A binder for this site on a monooxygenase from Alphaproteobacteria faced a mixed chemical problem. The surface was largely helical, with charged and nonpolar side chains close together, and covering the nonpolar ones risked stripping water from the charges beside them. The binder was a nanobody, mutated one residue at a time. All effects on binding were predictions drawn from computer-built interfaces, so neither structures nor outcomes were measured.

Target sequence: MILKIYLIKLVLAYLVKNLLRGGSKLFVVIVKFKIPDDLNSNDIKKKFQETAPMYQETTGLIRKNYLLNKDKNIAGGVYIFDNSKNAHVWFDQSRIKWLTERYSEPEVSYFYSPVEVNNSDNKINIS

Starting nanobody: QWQLVESGGGLVQAGGSLRLSCTASGFTFSKATLGWYRQTAGNEREWVAIIFTDDSTTYADSVKGRFTISRDNAKNTVYLQMNSLKPEDTAVYYCAAFSLDENRKSWGQGTPVTVSS

Computed backbone of the complex, before any changes:
């Protein structure tokens, strides 16, 4: 009994510590869409390059990789945001409409990222 | 060197209009992506409107339908037409230019806009 109570207190203290940690949780958005029939791979790459400077100034965006799967005729992007608020501010209804008109109707998936492995700085970050 | 000079800011009553201009020099204007950004005290600079090299545009949801970005490559000038202004549009407005080919970006010094109720 005493050992069970001690273990429960340790687990609760750990959970409270994680809730009170401050700092933003990384938030990941994955966008996928079919490449429109009237665009080839070179066309889609040019459209990607055109938008890249805009993302340098997107609030809270830490990293974006554009995605291209030629075999399945799918393109998209992976977005790493500093928090979910900044991600949802960017991916509002107007942005989704703009993506649809520029490419095709996207599938948009939203994820918290509780564990990050970053080999460029040799760190594992837990939030 | 890349230079961007904003003009057209000022004091206007709610419901009014302003037209901002940004004249650029020192780079190939037609190959740059141009944008307007704004900043209020104590906040990060936020995106307002962008015009790409193919003249396609995108707008922040808060300004869509009220603001229009355009460019005149012959005059090396990008514009922001601001209609139906609201007090929350009060900010310092910055012009920005981005070139992937030159791997450069540049900002103007900003032009203040105050919308009174």
């Amino acid at each position: 009994m005493i050992l069970k109570i001690y273990l429960i207190k340790l687990v609760l203290a750990y959970l409270v510590k994680n809730l009170l940690r401050g700092g933003s949780k990384l938030f990941v958005v994955i966008v996928k869409f079919k490449i429109p029939d009237d665009l080839n791979s070179n066309d889609i790459k040019k459209k990607f390059q055109e938008t890249a400077p805009m993302y340098q100034e997107t609030t809270g965006l830490i990293r974006k990789n554009y995605l291209l799967n030629k075999d399945k005729n799918i393109a998209g992007g992976v977005y790493i945001f500093d928090n979910s608020k900044n991600a949802h501010v960017w991916f509002d209804q107007s942005r989704i409409k703009w993506l649809t008109e520029r490419y095709s109707e996207p599938e948009v998936s939203y994820f918290y990222s509780p564990v990050e492995v970053n080999n460029s700085d040799n760190k594992i970050n837990i939030s | 060197q890349w230079q961007l000079v904003e003009s057209g800011g000022g004091l206007v009553q709610a419901g009014g209009s302003l037209r901002l201009s940004c004249t650029a020099s020192g780079f190939t204007f037609s190959k740059a992506t141009l944008g307007w950004y704004r900043q209020t005290a104590g906040n990060e600079r936020e995106w307002v409107a962008i015009i790409f090299t193919d003249d396609s545009t995108t707008y922040a949801d808060s300004v869509k339908g009220r603001f229009t970005i355009s460019r005149d490559n012959a005059k090396n000038t990008v514009y922001l037409q601001m209609n139906s202004l609201k007090p929350e549009d009060t900010a310092v407005y910055y012009c920005a230019a981005f070139s992937l080919d030159e791997n450069r970006k540049s900002w103007g010094q900003g032009t203040p806009v105050t919308v009174s109720s």

Residues were numbered sequentially along each chain, not by an antibody scheme. Each round compared one variant with the reference, the best design up to that point.

The first round put tyrosine in place of the binder's Thr53, in CDR2, and was flagged for a predicted loss of affinity. Neither this variant nor the starting nanobody could be placed reliably on the target, so contacts offered no explanation. The starting design remained the reference.

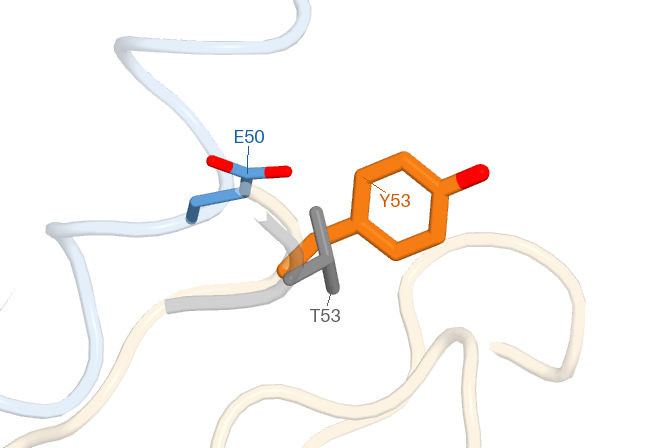
Tyrosine (orange, new) in place of the binder's Thr53 (gray, old) near target Glu50 (blue), with the old binder laid onto the new pose. Each close-up shows one of several predicted models, with close polar atoms joined by dashes; the text goes by what most predictions agree on, which may be fewer bonds.

Tyrosine in place of Leu100, in CDR3, probably improved binding, according to the prediction. The nanobody now had a credible pose, in which the ring lay against the target's Lys46 and Gln49, both of which offer methylene groups beneath their polar tips. This variant became the reference.

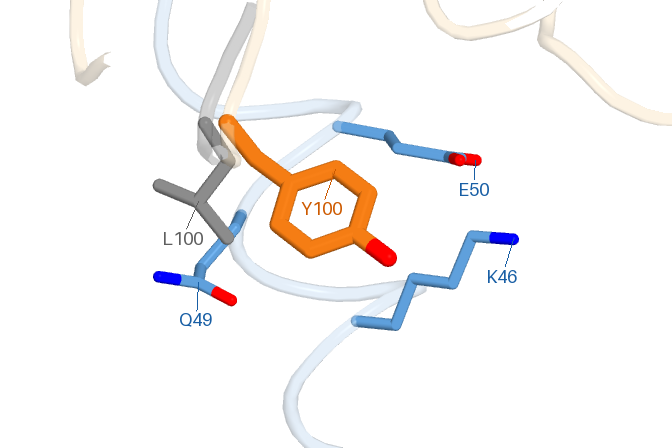
Tyrosine in place of Leu100 near target Lys46, Gln49 and Glu50, with the old binder laid onto the new pose.

As for leucine in place of Phe52, in CDR2, the nanobody was predicted to bind far more loosely. The phenyl ring had nestled among the target's Glu50, Thr51, Trp98 and Arg102, whereas leucine left the pose uncertain. Nonpolar character alone was apparently insufficient, and Phe52 stayed.

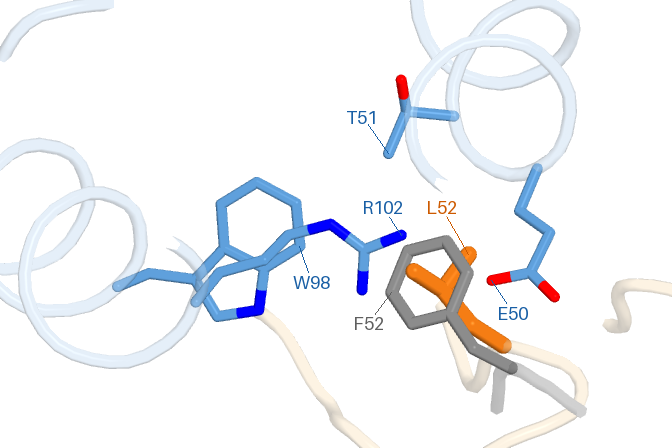
Leucine in place of Phe52, with target Glu50, Thr51, Trp98 and Arg102.

Much weaker binding was computed for tryptophan in place of Thr53. In the reference, this threonine both touched and hydrogen-bonded to the target's Glu50; the variant had no dependable pose and was dropped. Since tyrosine had also fared poorly here, the position seemed to suit a small polar residue better than a bulky ring.

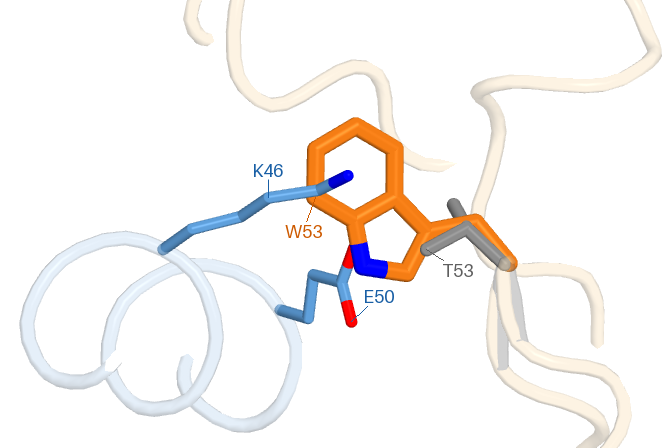
Tryptophan in place of Thr53 near target Lys46 and Glu50, with the variant laid onto the earlier pose.

With valine in place of Tyr100, the binder was expected to hold the target more tightly than the reference did. Valine kept the contacts with the target's Lys46 and Gln49 and added Glu50. Its compact, branched shape may have fitted this helix better than either tyrosine or leucine. Val100 was carried forward.

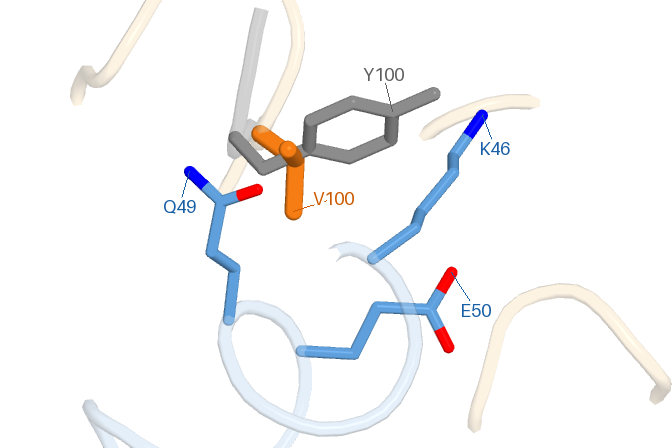
Valine in place of Tyr100, with target Lys46, Gln49 and Glu50.

In silico, tyrosine in place of Ser56, in CDR2, sharply lowered the predicted affinity. Serine had only grazed the target's Arg102, yet replacing it left no trustworthy pose. A light contact need not mean spare room, and the ring may have crowded its neighbors. Serine was kept.

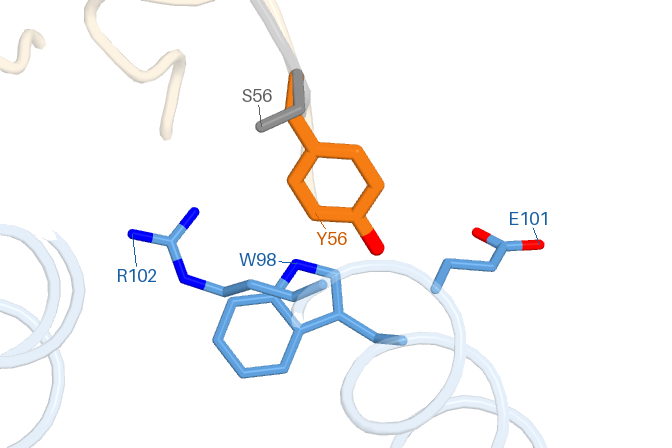
Tyrosine in place of Ser56 near target Trp98, Glu101 and Arg102, with the variant laid onto the earlier pose.

Valine in place of Thr33, in CDR1, was flagged for a predicted gain in affinity. Threonine had scarcely reached the target's Glu50, whereas valine rested against it. The mutation exchanged a hydroxyl for a methyl with little change of shape, which plausibly suited the glutamate's hydrocarbon stem. Val33 joined the reference.

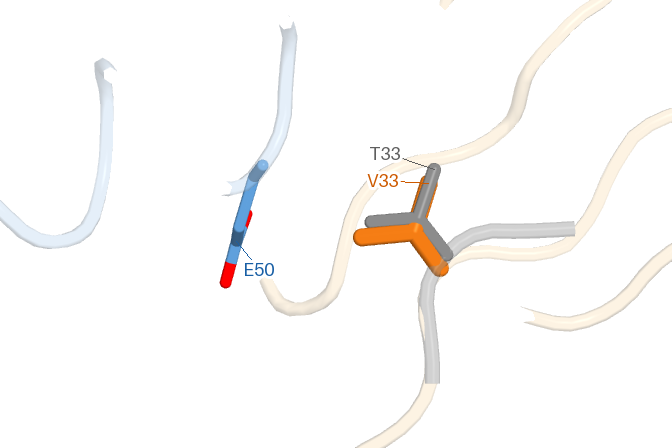
Valine in place of Thr33, with target Glu50.

Glutamate in place of Phe52 probably impaired binding severely, as modelled. The ring's contacts with the target's Glu50, Thr51, Trp98 and Arg102 gave way to an unresolved pose. Beyond the loss of aromatic surface, a partly buried carboxylate beside that Glu50 was likely costly. The reference stood.

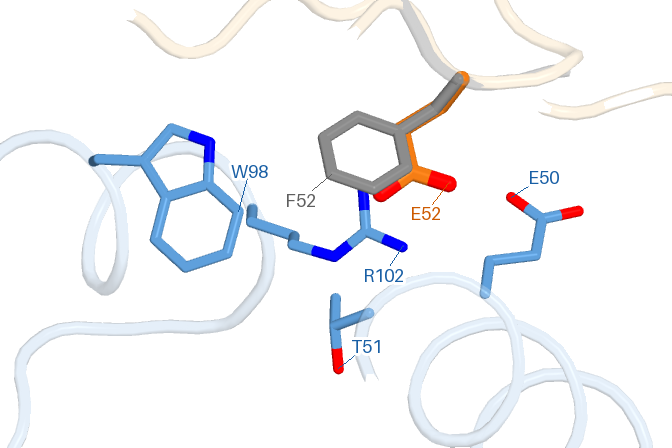
Glutamate in place of Phe52 near target Glu50, Thr51, Trp98 and Arg102, with the variant laid onto the earlier pose.

In the case of lysine in place of Val100, the prediction was looser binding. Valine had by now been lying against the target's Gln49 and Glu50, and lysine kept only Gln49. The binder's Asp101 also lost its salt bridge to target Lys46, perhaps disturbed by the new positive charge. Added hydrogen bonds, from the binder's Thr53 backbone to target Glu50 and from the binder's Lys105 to the target's Pro53 backbone, evidently did not compensate. Valine stayed.

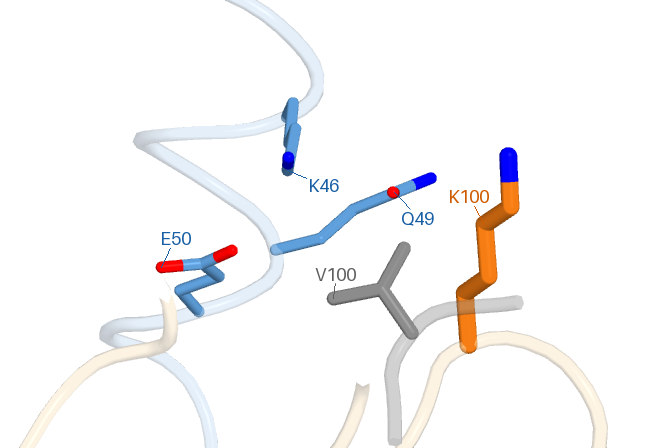
Lysine in place of Val100, with target Lys46, Gln49 and Glu50.

For glutamine in place of Lys105, in CDR3, the computed binding was far weaker. Lysine had leaned on the target's Pro53, and without it the pose became doubtful. That contact alone hardly explained so large a loss, though attraction to the target's nearby Glu57 may have mattered. Lys105 was retained.

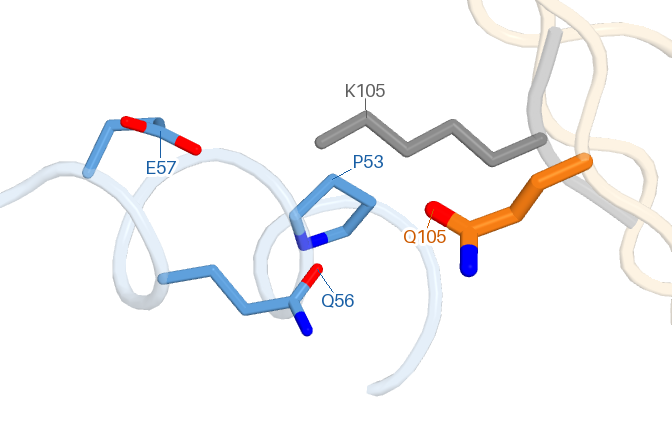
Glutamine in place of Lys105, with target Pro53, Gln56 and Glu57.

With valine in place of Thr58, in CDR2, the binder was predicted to hold on about as tightly as the reference. It gave up a hydrogen bond to the target's Arg95, kept contact with Trp98 and reached Met54. Among other shifts, the binder's Asp54 gained a salt bridge to target Arg102, while the binder's Trp47 parted from Arg95. Gains and losses seemed to cancel, and the mutation was not adopted.

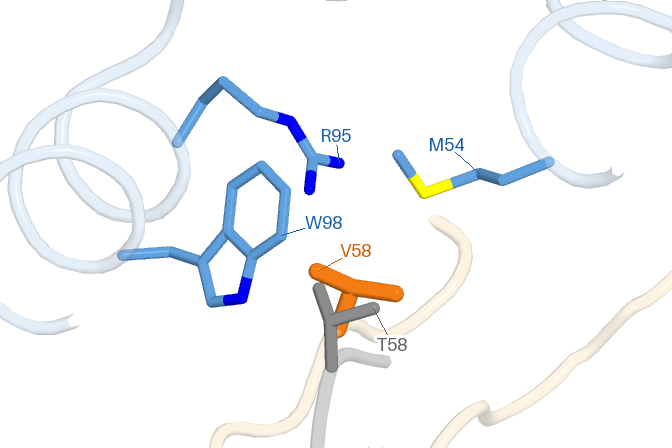
Valine in place of the binder's Thr58, with target Met54, Arg95 and Trp98.

In silico, tyrosine in place of the binder's Phe98, in CDR3, raised the expected affinity. The ring still covered the target's Pro53 and now reached Gln49 as well, whose polar amide may have suited the added hydroxyl. Although the binder's Asp101 lost its salt bridge to target Lys46, this variant became the reference.

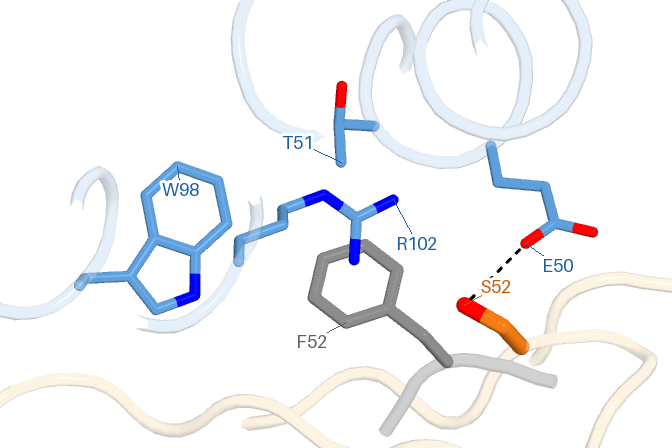
Serine in place of Phe52, with target Glu50, Thr51, Trp98 and Arg102.

That substitution at position 98 came directly after a round with serine in place of Phe52, for which predicted affinity fell far below that of the reference of the time. Serine was presumably too small to span the target's Glu50, Thr51, Trp98 and Arg102 as the ring had, and no reliable pose emerged. Phe52 was therefore still present when Tyr98 was adopted.

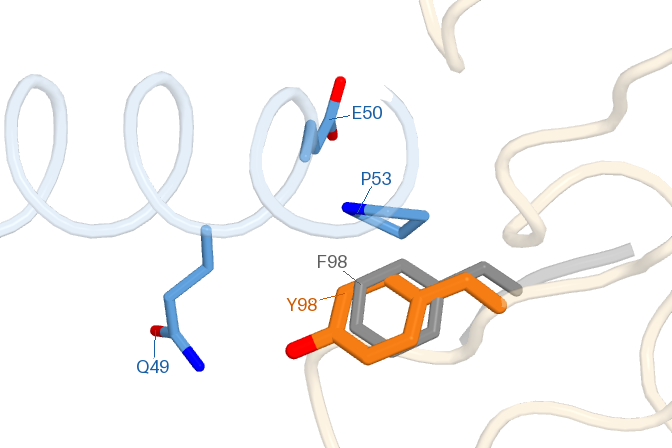
Tyrosine in place of the binder's Phe98, with target Gln49 and Pro53.

Isoleucine in place of the binder's Thr58 probably improved binding, by the model's estimate. It exchanged the side-chain hydrogen bond to the target's Arg95 for packing across Met54, Arg95 and Trp98. Arg95 found new partners in the binder, a hydrogen bond with the Tyr59 backbone and a salt bridge with Asp61. One carbon longer than valine, isoleucine may have had the reach to make losing the hydroxyl worthwhile. It was carried forward.

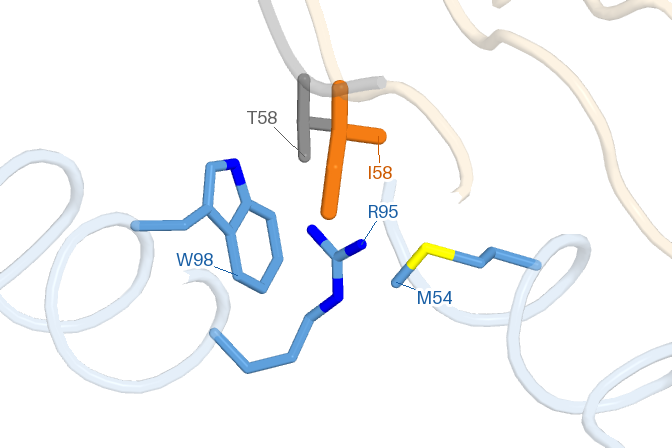
Isoleucine in place of the binder's Thr58, with target Met54, Arg95 and Trp98.

As for tyrosine in place of Phe52, the modelled binding was far looser. The ring still met the target's Glu50, Thr51 and Trp98 but lost Arg102. The binder's Thr53 and Tyr59 lost their backbone hydrogen bonds to the target, and its Trp47 left target Arg95, although its Val100 backbone gained a bond to target Gln49. One extra hydroxyl seemed enough to shift a close fit, and phenylalanine stayed.

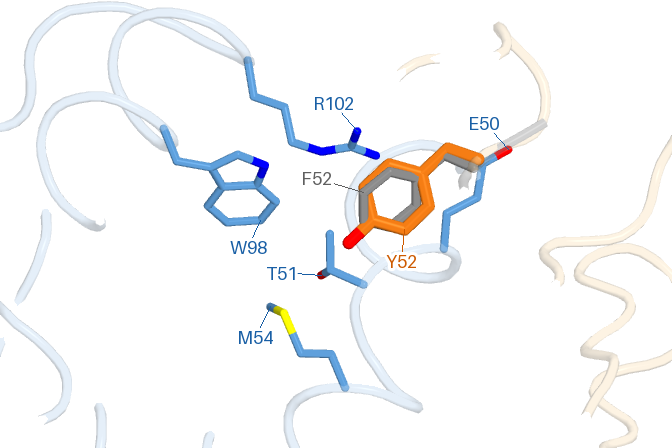
Tyrosine in place of Phe52, with target Glu50, Thr51, Met54, Trp98 and Arg102.

Far weaker binding was computed for arginine in place of Val33. Valine had sat against the target's Glu50, whereas the variant could not be positioned with confidence. Despite the complementary charge, arginine was probably too large for a space that had taken threonine and valine. Val33 remained.

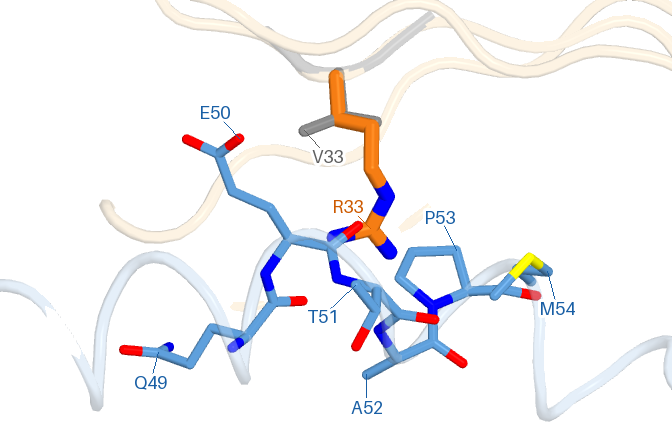
Arginine in place of Val33 near target Gln49 through Met54, with the variant laid onto the earlier pose.

With aspartate in place of Tyr98, the binder was expected to hold on much more loosely than the reference. Aspartate lost the target's Gln49 and only brushed Pro53. Elsewhere, the binder's Tyr37 and Arg45 let go of target Glu57. New contacts, including salt bridges from the binder's Asp54 to target Lys47 and Arg102, apparently could not make up the difference, and Tyr98 was kept.

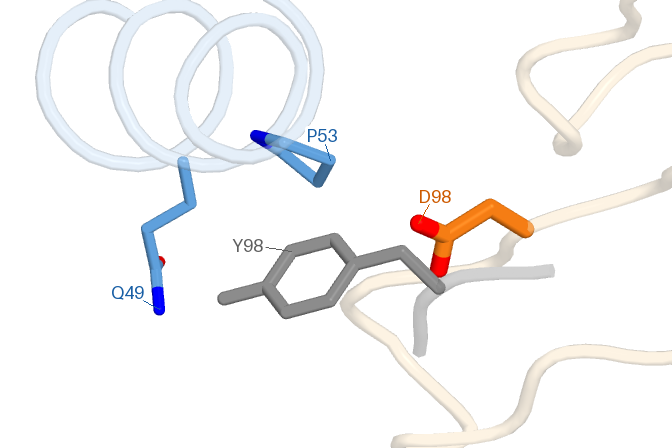
Aspartate in place of Tyr98, with target Gln49 and Pro53.

The best design of the series carried Val33, Ile58, Tyr98 and Val100. Its predicted binding was far better than that of the start, and its interface was modelled with confidence.

Final nanobody: QWQLVESGGGLVQAGGSLRLSCTASGFTFSKAVLGWYRQTAGNEREWVAIIFTDDSTIYADSVKGRFTISRDNAKNTVYLQMNSLKPEDTAVYYCAAYSVDENRKSWGQGTPVTVSS

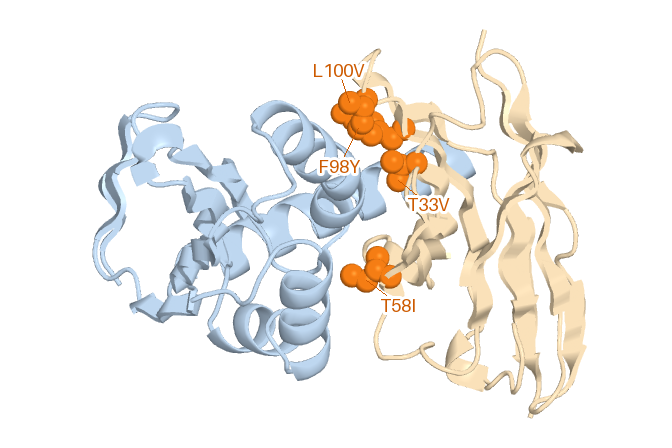
The final complex, with the target pale blue, the binder pale orange and side chains that differ from the start as orange spheres.

The predictions favored a binder with closely fitted nonpolar side chains. Phenylalanine at position 52, among the target's Glu50, Thr51, Trp98 and Arg102, far outranked every replacement tried. Valines at 33 and 100 suited the helix around target Glu50, isoleucine at 58 spanned target Met54, Arg95 and Trp98, and tyrosine at 98 covered target Gln49 and Pro53. The binder's Trp47 and Ile50 also lay against Met54, though neither was varied.

The favored polar residues were Thr53, hydrogen-bonded to target Glu50, and Lys105, which in the final model bonded to target Gln56 and Glu57. Salt bridges from the binder's Arg45 and Asp61 to target Glu57 and Arg95, respectively, were present but untested. The predictions disfavored large rings at binder positions 53 and 56, long positive side chains at 33 and 100, acidic ones at 52 and 98, glutamine at 105, and even one added hydroxyl on Phe52.